# A nanobody against a Rhodococcus DUF7352 domain-containing protein

The target, a DUF7352 domain-containing protein from Rhodococcus, possibly one domain of it: MSLHHENQRAAAGGYPAQPARTGRAVGRTNIEITDTVTVELPARSRLLHVAPCRQNPDTHIDVWFEFPDQPTPMRVHTFHIEGTGHPLVDDALYVGTAVCPNGLVWHVYLDASTTSVQ

The starting binder, a nanobody (VHH): QVQLQESGGGLVQAGGSLRLSCAASERTFSLLTMGWFRQGPGKEREFAAAINDDGSDTYYADSVKGRFTISRDNDKNTVYLQMNSLKPDDTAVYYCAATNQWLYPGVYYEGLYKYWGQGTQVTVSS

In silico complex, binder last:
């Protein structure tokens, strides 16, 4: 059996068995530490956690998200990354804070005007 | 921007082995999920294998499980595909691909991958 598009659409052969409690799965991406950064994530993603990128903690933040466990269009998500004491943007949802090994602390916000999770 | 270059393709007898390499031009190779796809004669391109950014997790197409092993060396900016017990059906152009996301089942789909190599031909003779 192959896990290409036809197998998913057919569903009859399916994936190897695994517990499917919610129809959602968890993914990870990384974002560059800059004032504003965009990334494409599956539509209806929910942001879970941020941490300094394990292998590149001075320049990137890892972002975990849950998303639908089925083929789903990608949507642009815009993040705002702020240092402590900086003014916040309006219409942004707090995601988390990364305390980096270099001693810097970054607060990550999702811009609510460009995309949303459920 | 990431540039990917595959190498190691060629002609091999059925039952034989071959190792493909894919070199990346990006200094931040350790941010990338890497995948191998293949396109046989008259077929659509299909997933073969994927490995996450630190090499701690992998996925394989059922057709290659147990015969193919994906690995990476982040110090050399290189991903490998070790192909053992090769069959004529493994004849294809093999493509290296990259993305900064690790998600299941998304790693199986071409649409996840942002960067692609030009491919290397593998021909398995009987």
């Amino acid at each position: 059996m192959s896990l290409h598009h036809e197998n998913q659409r057919a569903a009859a052969g399916g994936y190897p068995a695994q517990p499917a409690r919610t129809g959602r799965a968890v993914g990870r991406t990384n974002i560059e530490i800059t004032d504003t950064v965009t990334v494409e994530l599956p539509a209806r993603s929910r942001l879970l956690h941020v941490a300094p990128c394990r292998q590149n903690p001075d320049t990137h933040i890892d972002v975990w998200f849950e998303f639908p466990d089925q083929p789903t269009p990608m949507r642009v998500h815009t993040f705002h990354i702020e240092g402590t004491g900086h003014p916040l943007v309006d219409d942004a949802l707090y995601v988390g804070t990364a305390v980096c090994p270099n001693g810097l602390v970054w607060h990550v916000y999702l811009d609510a005007s460009t995309t949303s999770v459920q | 921007q990431v540039q990917l270059q595959e190498s190691g393709g060629g002609l091999v007898q059925a039952g034989g082995s071959l190792r493909l390499s894919c070199a990346a031009s990006e200094r931040t190779f350790s941010l990338l999920t890497m995948g191998w796809f293949r396109q046989g004669p008259g077929k659509e391109r299909e997933f073969a294998a994927a490995i996450n950014d630190d090499g701690s997790d992998t996925y394989y197409a059922d057709s290659v499980k147990g015969r193919f092993t994906i690995s990476r060396d982040n110090d050399k900016n290189t991903v490998y595909l070790q192909m053992n017990s090769l069959k004529p059906d493994d004849t294809a152009v093999y493509y290296c691909a990259a993305t900064n996301q690790w998600l299941y089942p998304g790693v199986y789909y071409e649409g996840l991958y942002k960067y692609w190599g030009q491919g290397t031909q593998v021909t398995v003779s009987s």

## The site

The site combines target strands, including residues 25–30, 40–42 and 64–67, with neighbouring loops. At the start, the binder's CDR3 lies along the strands, where its W102 pairs backbone to backbone with target R28. CDR1 meets target N30, Q55, N56 and H60, while CDR2 forms salt bridges with target R28 and R54. Numbering is sequential along each chain and follows no antibody scheme.

Every structure and outcome here is a computational prediction, and none comes from an experiment. Substitutions are always in the binder, and each candidate is built from and compared with the current lead, initially the starting sequence.

## CDR3 and the strand face

The first candidate, D54Q+N100H+Q101L+L103I, outperforms the starting design in silico. In CDR3, L101 gives up glutamine's hydrogen bond to the backbone of target E40 and lies against target T29 and F65. I103 extends its predecessor's contact with target F67 to P42 and F65, while H100 keeps hydrogen bonds to target T29 and N30. In CDR2, the salt bridge to target R54 becomes a hydrogen bond from Q54.

Better cover of a nonpolar patch is a plausible explanation, but the binder also repositions and no substitution is tested alone. All four are carried forward in the current lead.

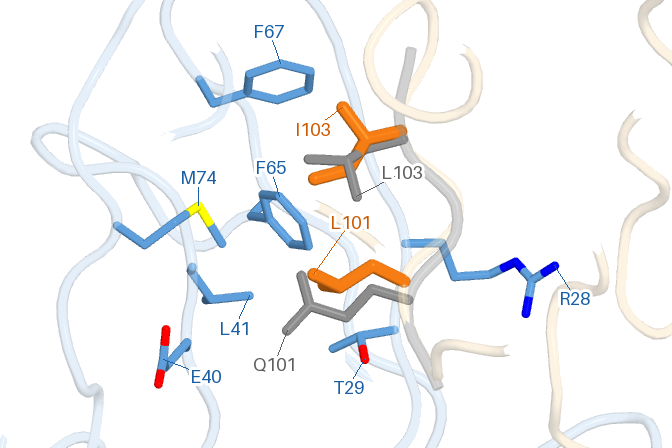
Q101L and L103I near target T29, E40, F65 and F67, with old side chains in gray, new ones in orange and target residues in blue. Here and below, any dashes link polar atoms that lie close in one sampled model; only those that persist from model to model count as bonds in the text.

Y109N, further along CDR3, leaves the modelled interface about as good as before. The tyrosine rests against target Q8 and hydrogen-bonds to its backbone, whereas the shorter asparagine finds no lasting partner as the binder shifts. That contact therefore appears dispensable. The current lead keeps Y109.

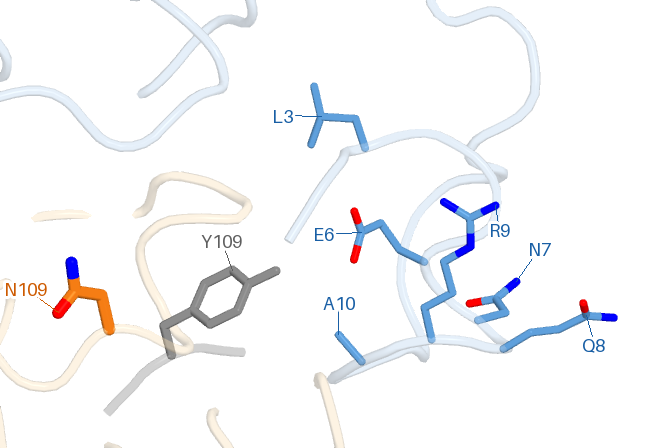
Y109N beside target E6, N7, Q8 and R9.

## CDR1 and the other binding loops

With S30Y in CDR1, the modelled interface deteriorates. Serine hydrogen-bonds to target N56, but the tyrosine variant cannot be placed reliably on the target. A large ring may be hard to accommodate beside this polar loop, although there is no dependable structure to confirm it.

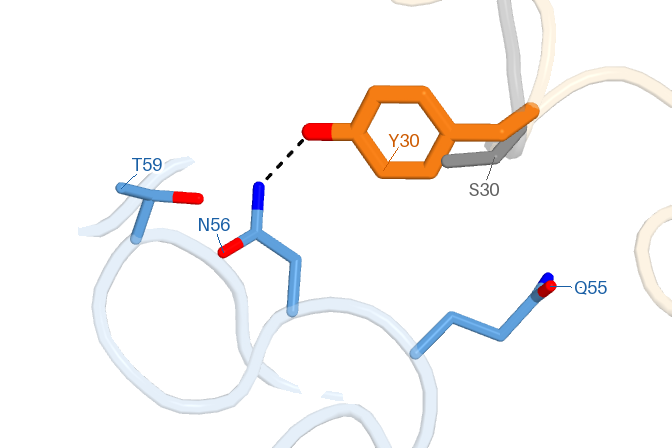
S30Y beside target Q55, N56 and T59.

L31F+L112M underperforms in silico. In the current lead, L31 of CDR1 nestles against target N30, N56 and H60 and makes a backbone hydrogen bond to that N30, while L112 of CDR3 has no regular partner. The variant's position is uncertain. Crowding by phenylalanine is a reasonable suspicion, but the methionine cannot be excluded.

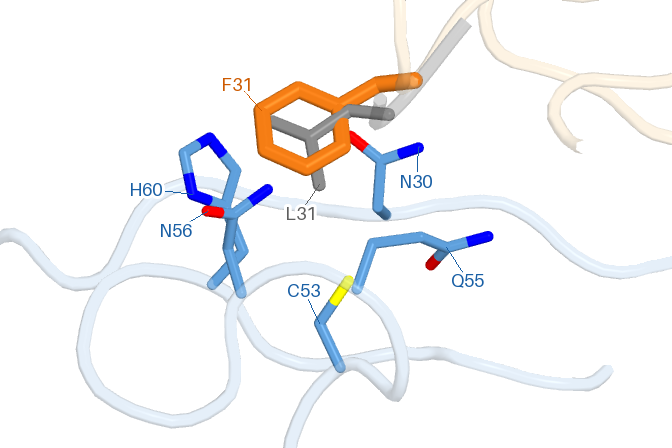
L31F among target N30, C53, Q55, N56 and H60.

N52Y+E110Y is expected neither to help nor to hurt. Neither position, in CDR2 and CDR3 respectively, engages the target consistently before or after. As the binder resettles, its L31 and D53 gain contacts with target Q55 and its W102 with target R28, while its S30 loses the bond to target N56. The added rings create no interface of their own and are not retained.

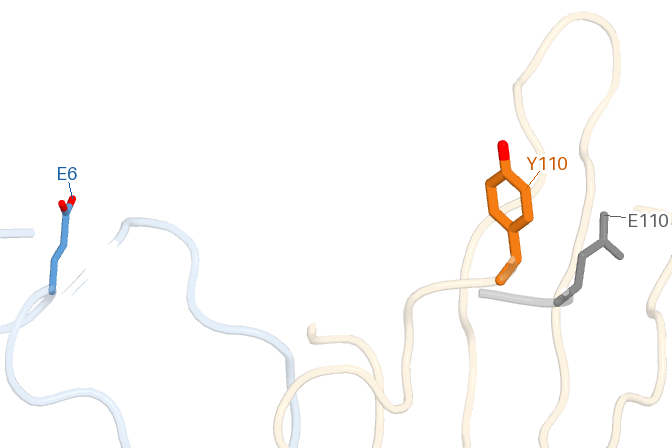
E110Y near target E6.

The modelled interface deteriorates sharply with S30N+L31Q+D53Q+Y104L. The candidate alters both CDR1 contact residues, removes the charge that CDR2's D53 pairs with target R28, and replaces a CDR3 tyrosine that only grazes target Y15, A25 and F67. No trustworthy arrangement emerges. Losing the salt bridge and making position 31 polar are both plausible costs, but they cannot be separated.

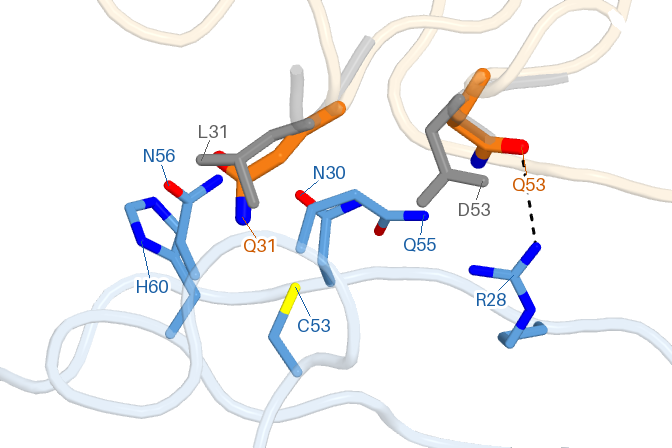
L31Q and D53Q near target R28, N30, Q55, N56 and H60.

D53P+L101R+Y104L+G111I is expected to hurt severely. The salt bridge to target R28 again loses its acid, and a charged arginine replaces the leucine lying against target T29 and F65. Binder Y104 and G111 have little or no contact to lose, though proline at 53 and isoleucine at 111 could restrict their loops' backbones. With the complex poorly defined, these explanations remain conjecture.

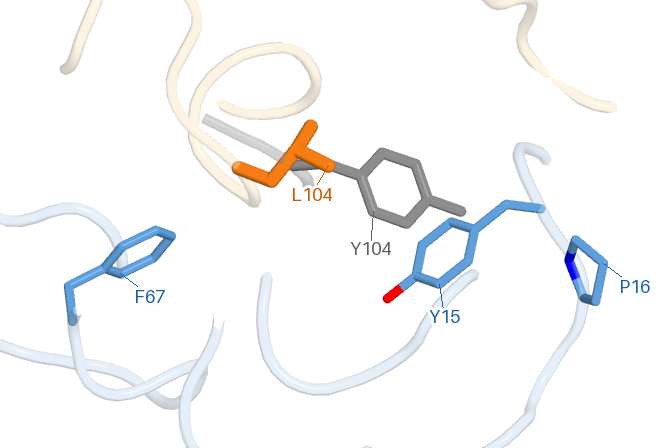
Y104L near target Y15, P16 and F67, with the variant laid onto the earlier design's pose.

S30D+P105T underperforms the current lead in silico. It puts a charge where serine bonds to target N56 and replaces the CDR3 proline that leans on target Y15. The prediction offers no firm placement for this variant, so the loss cannot be assigned to either substitution.

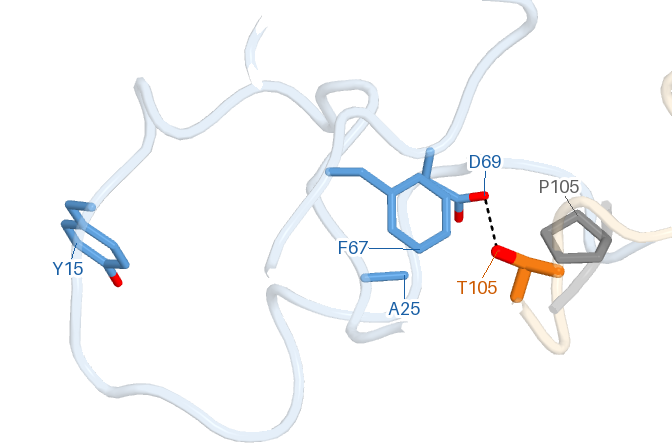
P105T near target Y15, A25, F67 and D69.

L31K alone makes the modelled interface deteriorate steeply. The leucine's fit against target N30, N56 and H60 gives way to a complex with no dependable geometry. Lysine is long and charged, and these neighbours offer no acid to pair with it, so the cost probably lies in confining its charge there.

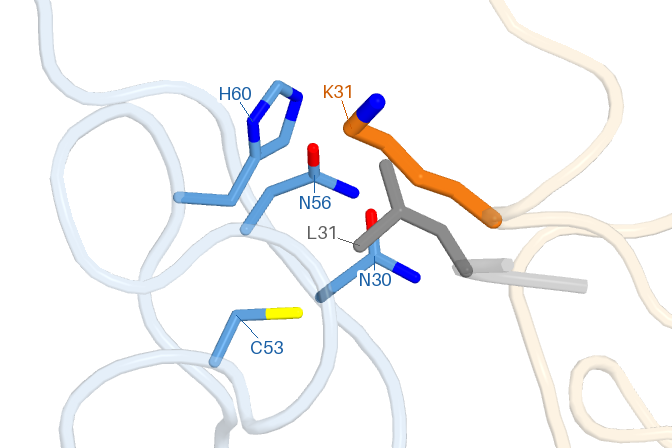
L31K among target N30, C53, N56 and H60.

S30N+L31T+Q54Y+Y104A performs about level with the current lead in silico. The new asparagine at binder position 30 keeps the bond to target N56 and also engages Q55. T31 retains contact with target N30 and H60, Y54 touches target Q55 but loses the bond to R54, and A104 remains peripheral. In the shifted complex, binder T28 reaches target H60 and binder K114 forms a salt bridge with target E40.

Compact polar residues can thus be tolerated in CDR1, at least in this combination, where gains may offset losses. The current lead is unchanged.

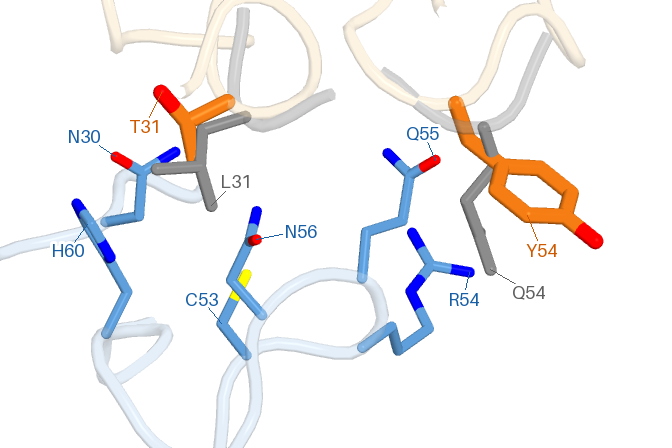
L31T and Q54Y near target N30, R54, Q55, N56 and H60.

## The middle of CDR3 and the V26–R28 strand

L101S+Y108G makes no appreciable difference to the modelled interface. Serine exchanges leucine's contacts with target T29 and F65 for a hydrogen bond to T29, and position 108 is disengaged either way. The binder moves and its S30 loses the bond to target N56. A small hydrogen-bonding residue seems able to stand in at 101, but neither substitution is adopted.

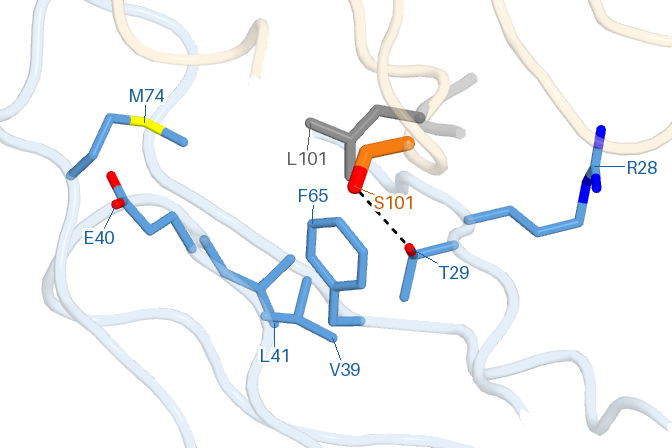
L101S near target R28, T29, E40 and F65.

P105G outperforms the current lead in silico by a wide margin. Proline's contact with target Y15 disappears, and glycine merely brushes target L3. The telling change is next door: as the binder repositions, its Y104 settles against target V26 and G27 and pairs backbone to backbone with V26. Binder S30 loses its bond to target N56.

Proline restricts backbone angles, whereas glycine permits many, so the substitution probably lets CDR3 follow the target strand further. This candidate becomes the current lead.

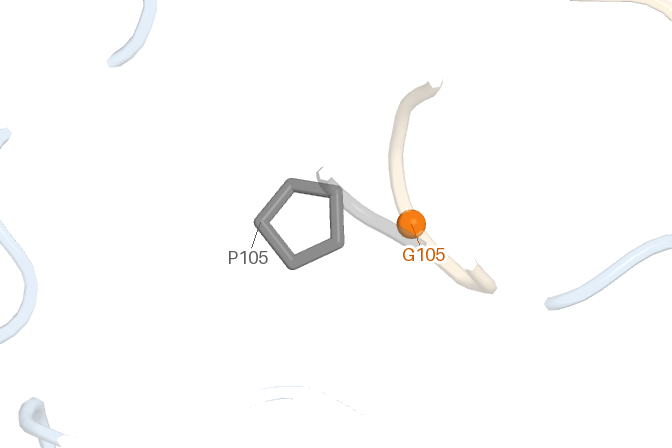
P105G, with the old binder laid onto the new pose and no target residue close enough to be drawn.

Y104N is expected to hurt greatly. In the current lead, the tyrosine lies against target L3, V26, G27, R28 and W64, hydrogen-bonds to R28 and W64, and makes the backbone pairing with V26. Asparagine only skims target A25, V26 and F67 in a displaced complex. A position that accepted alanine while peripheral now appears to need a broad ring with a polar tip.

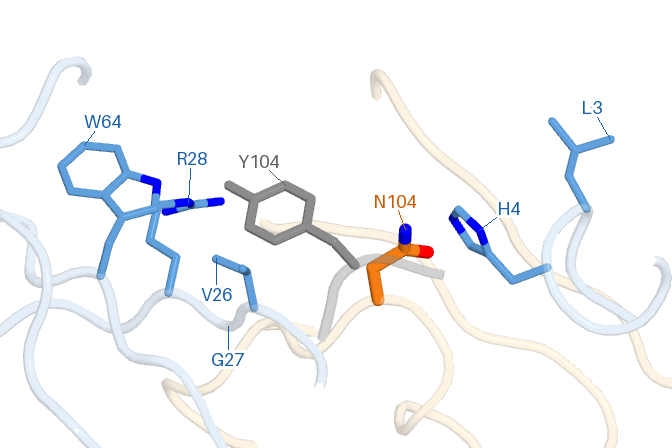
Y104N near target L3, V26, G27, R28 and W64.

With N52D+D57M+Y59F+L101E, the modelled interface deteriorates badly and the binder's location becomes unclear. The CDR2 positions contribute little directly, with only D57 glancing off target M1 and S2. Glutamate replaces the leucine beside target T29 and F65, not far from acidic E40. An unwelcome charge would fit the results with arginine and serine at 101, but none of these substitutions is isolated.

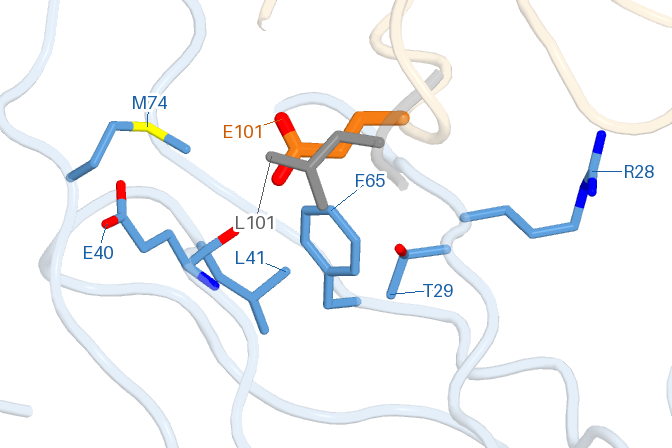
L101E near target R28, T29, E40 and F65.

## The loops flanking the strands

L31V underperforms heavily in silico. Locally little changes: valine keeps the backbone bond to target N30 and contact with N30 and H60, exchanging N56 for C53. However, the binder shifts, and although its D53 gains contact with target Q55, its Y104 loses hold of target V26 and G27.

Leucine may help set the angle that seats CDR3. That would fit the tolerance of similarly sized threonine in an earlier candidate, before Y104 was engaged.

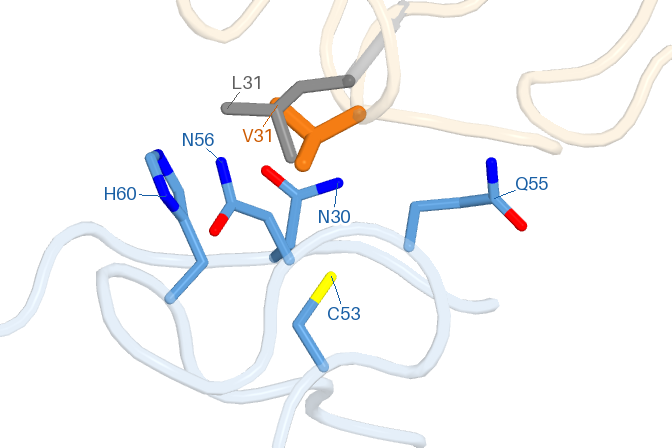
L31V among target N30, C53, Q55, N56 and H60.

The modelled interface improves with Q54T+V107P. Threonine stays against target Q55 but gives up the hydrogen bond to R54. In CDR3, where valine had no stable partner, proline meets target D69 and Q70. Its ring may both add contact and steady the loop, though the pair is only tested together. Both substitutions enter the current lead.

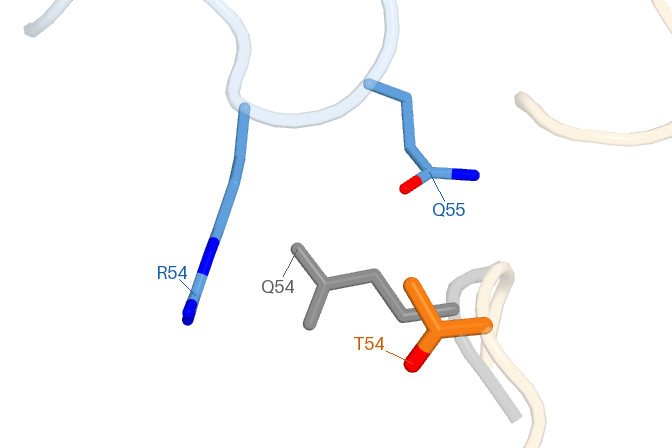
Q54T beside target R54 and Q55.

L31V+Y104D is expected to hurt substantially. Valine reproduces leucine's contacts with target N30, N56 and H60, and binder S30 regains its bond to N56 as the complex adjusts. Aspartate keeps the backbone pairing with target V26 but loses the tyrosine's other contacts with V26, G27, R28 and W64. Backbone pairing alone seems insufficient, although L31V has already proved costly by itself in the predictions.

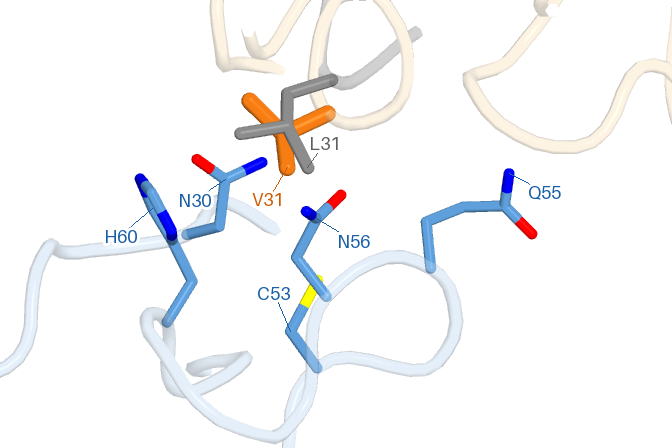
L31V near target N30, C53, Q55, N56 and H60.

T54D+H100R+Y109S+L112Y underperforms in silico. D54 restores the salt bridge to target R54, R100 hydrogen-bonds to target T29 and N30, and binder S30 bonds to target N56. Against these gains, serine abandons Y109's present contacts with target P71 and the backbone of T72, and binder L101 slips off target T29 as the complex rearranges. Position 112 stays marginal. The added polar bonds apparently fail to repay the lost packing, but no single cause is established.

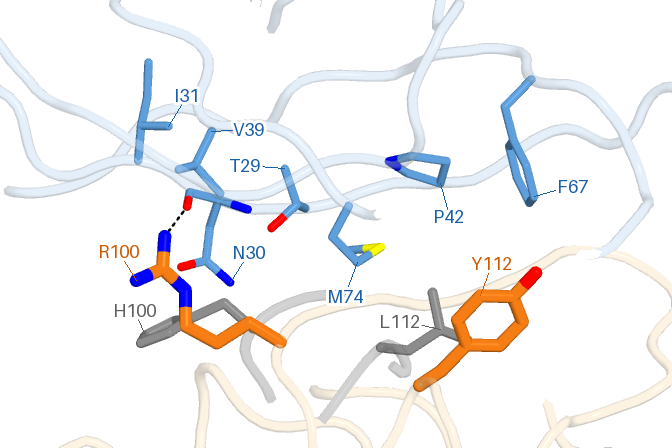
H100R and L112Y near target T29, N30, P42, F67 and M74.

## The interface as a whole

The best design overall carries D54T+N100H+Q101L+L103I+P105G+V107P. It far outperforms the starting nanobody in silico, and its interface is modelled with confidence.

Its sequence: QVQLQESGGGLVQAGGSLRLSCAASERTFSLLTMGWFRQGPGKEREFAAAINDTGSDTYYADSVKGRFTISRDNDKNTVYLQMNSLKPDDTAVYYCAATHLWIYGGPYYEGLYKYWGQGTQVTVSS

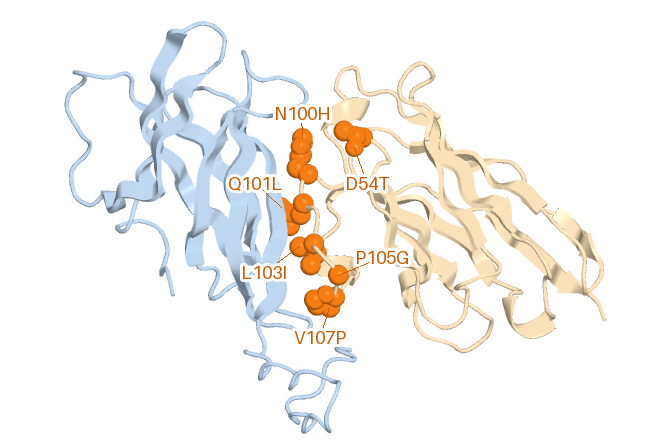
The whole final complex, with the target in pale blue, the binder in pale orange and side chains that differ from the start as orange spheres.

The predictions favor a CDR3 that follows the target's V26–N30 strand, with backbone hydrogen bonds from binder H100, W102 and Y104. The strongest evidence from single substitutions supports glycine at 105 and, alongside it, tyrosine at 104 to engage target R28 and W64. Nonpolar L101 and I103 cover the patch around target F65 and F67, though serine appears tolerable at 101. At the rim, binder P107 and Y109 meet the target's D69–T72 loop, and binder K114 pairs with target E40.

Outside CDR3, the predictions favor leucine at 31 against target N30, N56 and H60, and a compact neutral residue at 30. They also support keeping an acid at 53 for target R28, although its removal is only tested in combinations. Position 54 accepts varied side chains beside target Q55 and does not appear to need a salt bridge.

The choices to avoid, on this computed evidence, are tyrosine at 30, lysine or valine at 31, proline at 105, and a short polar replacement for the seated Y104. Charge at 101 is also suspect, with less direct support.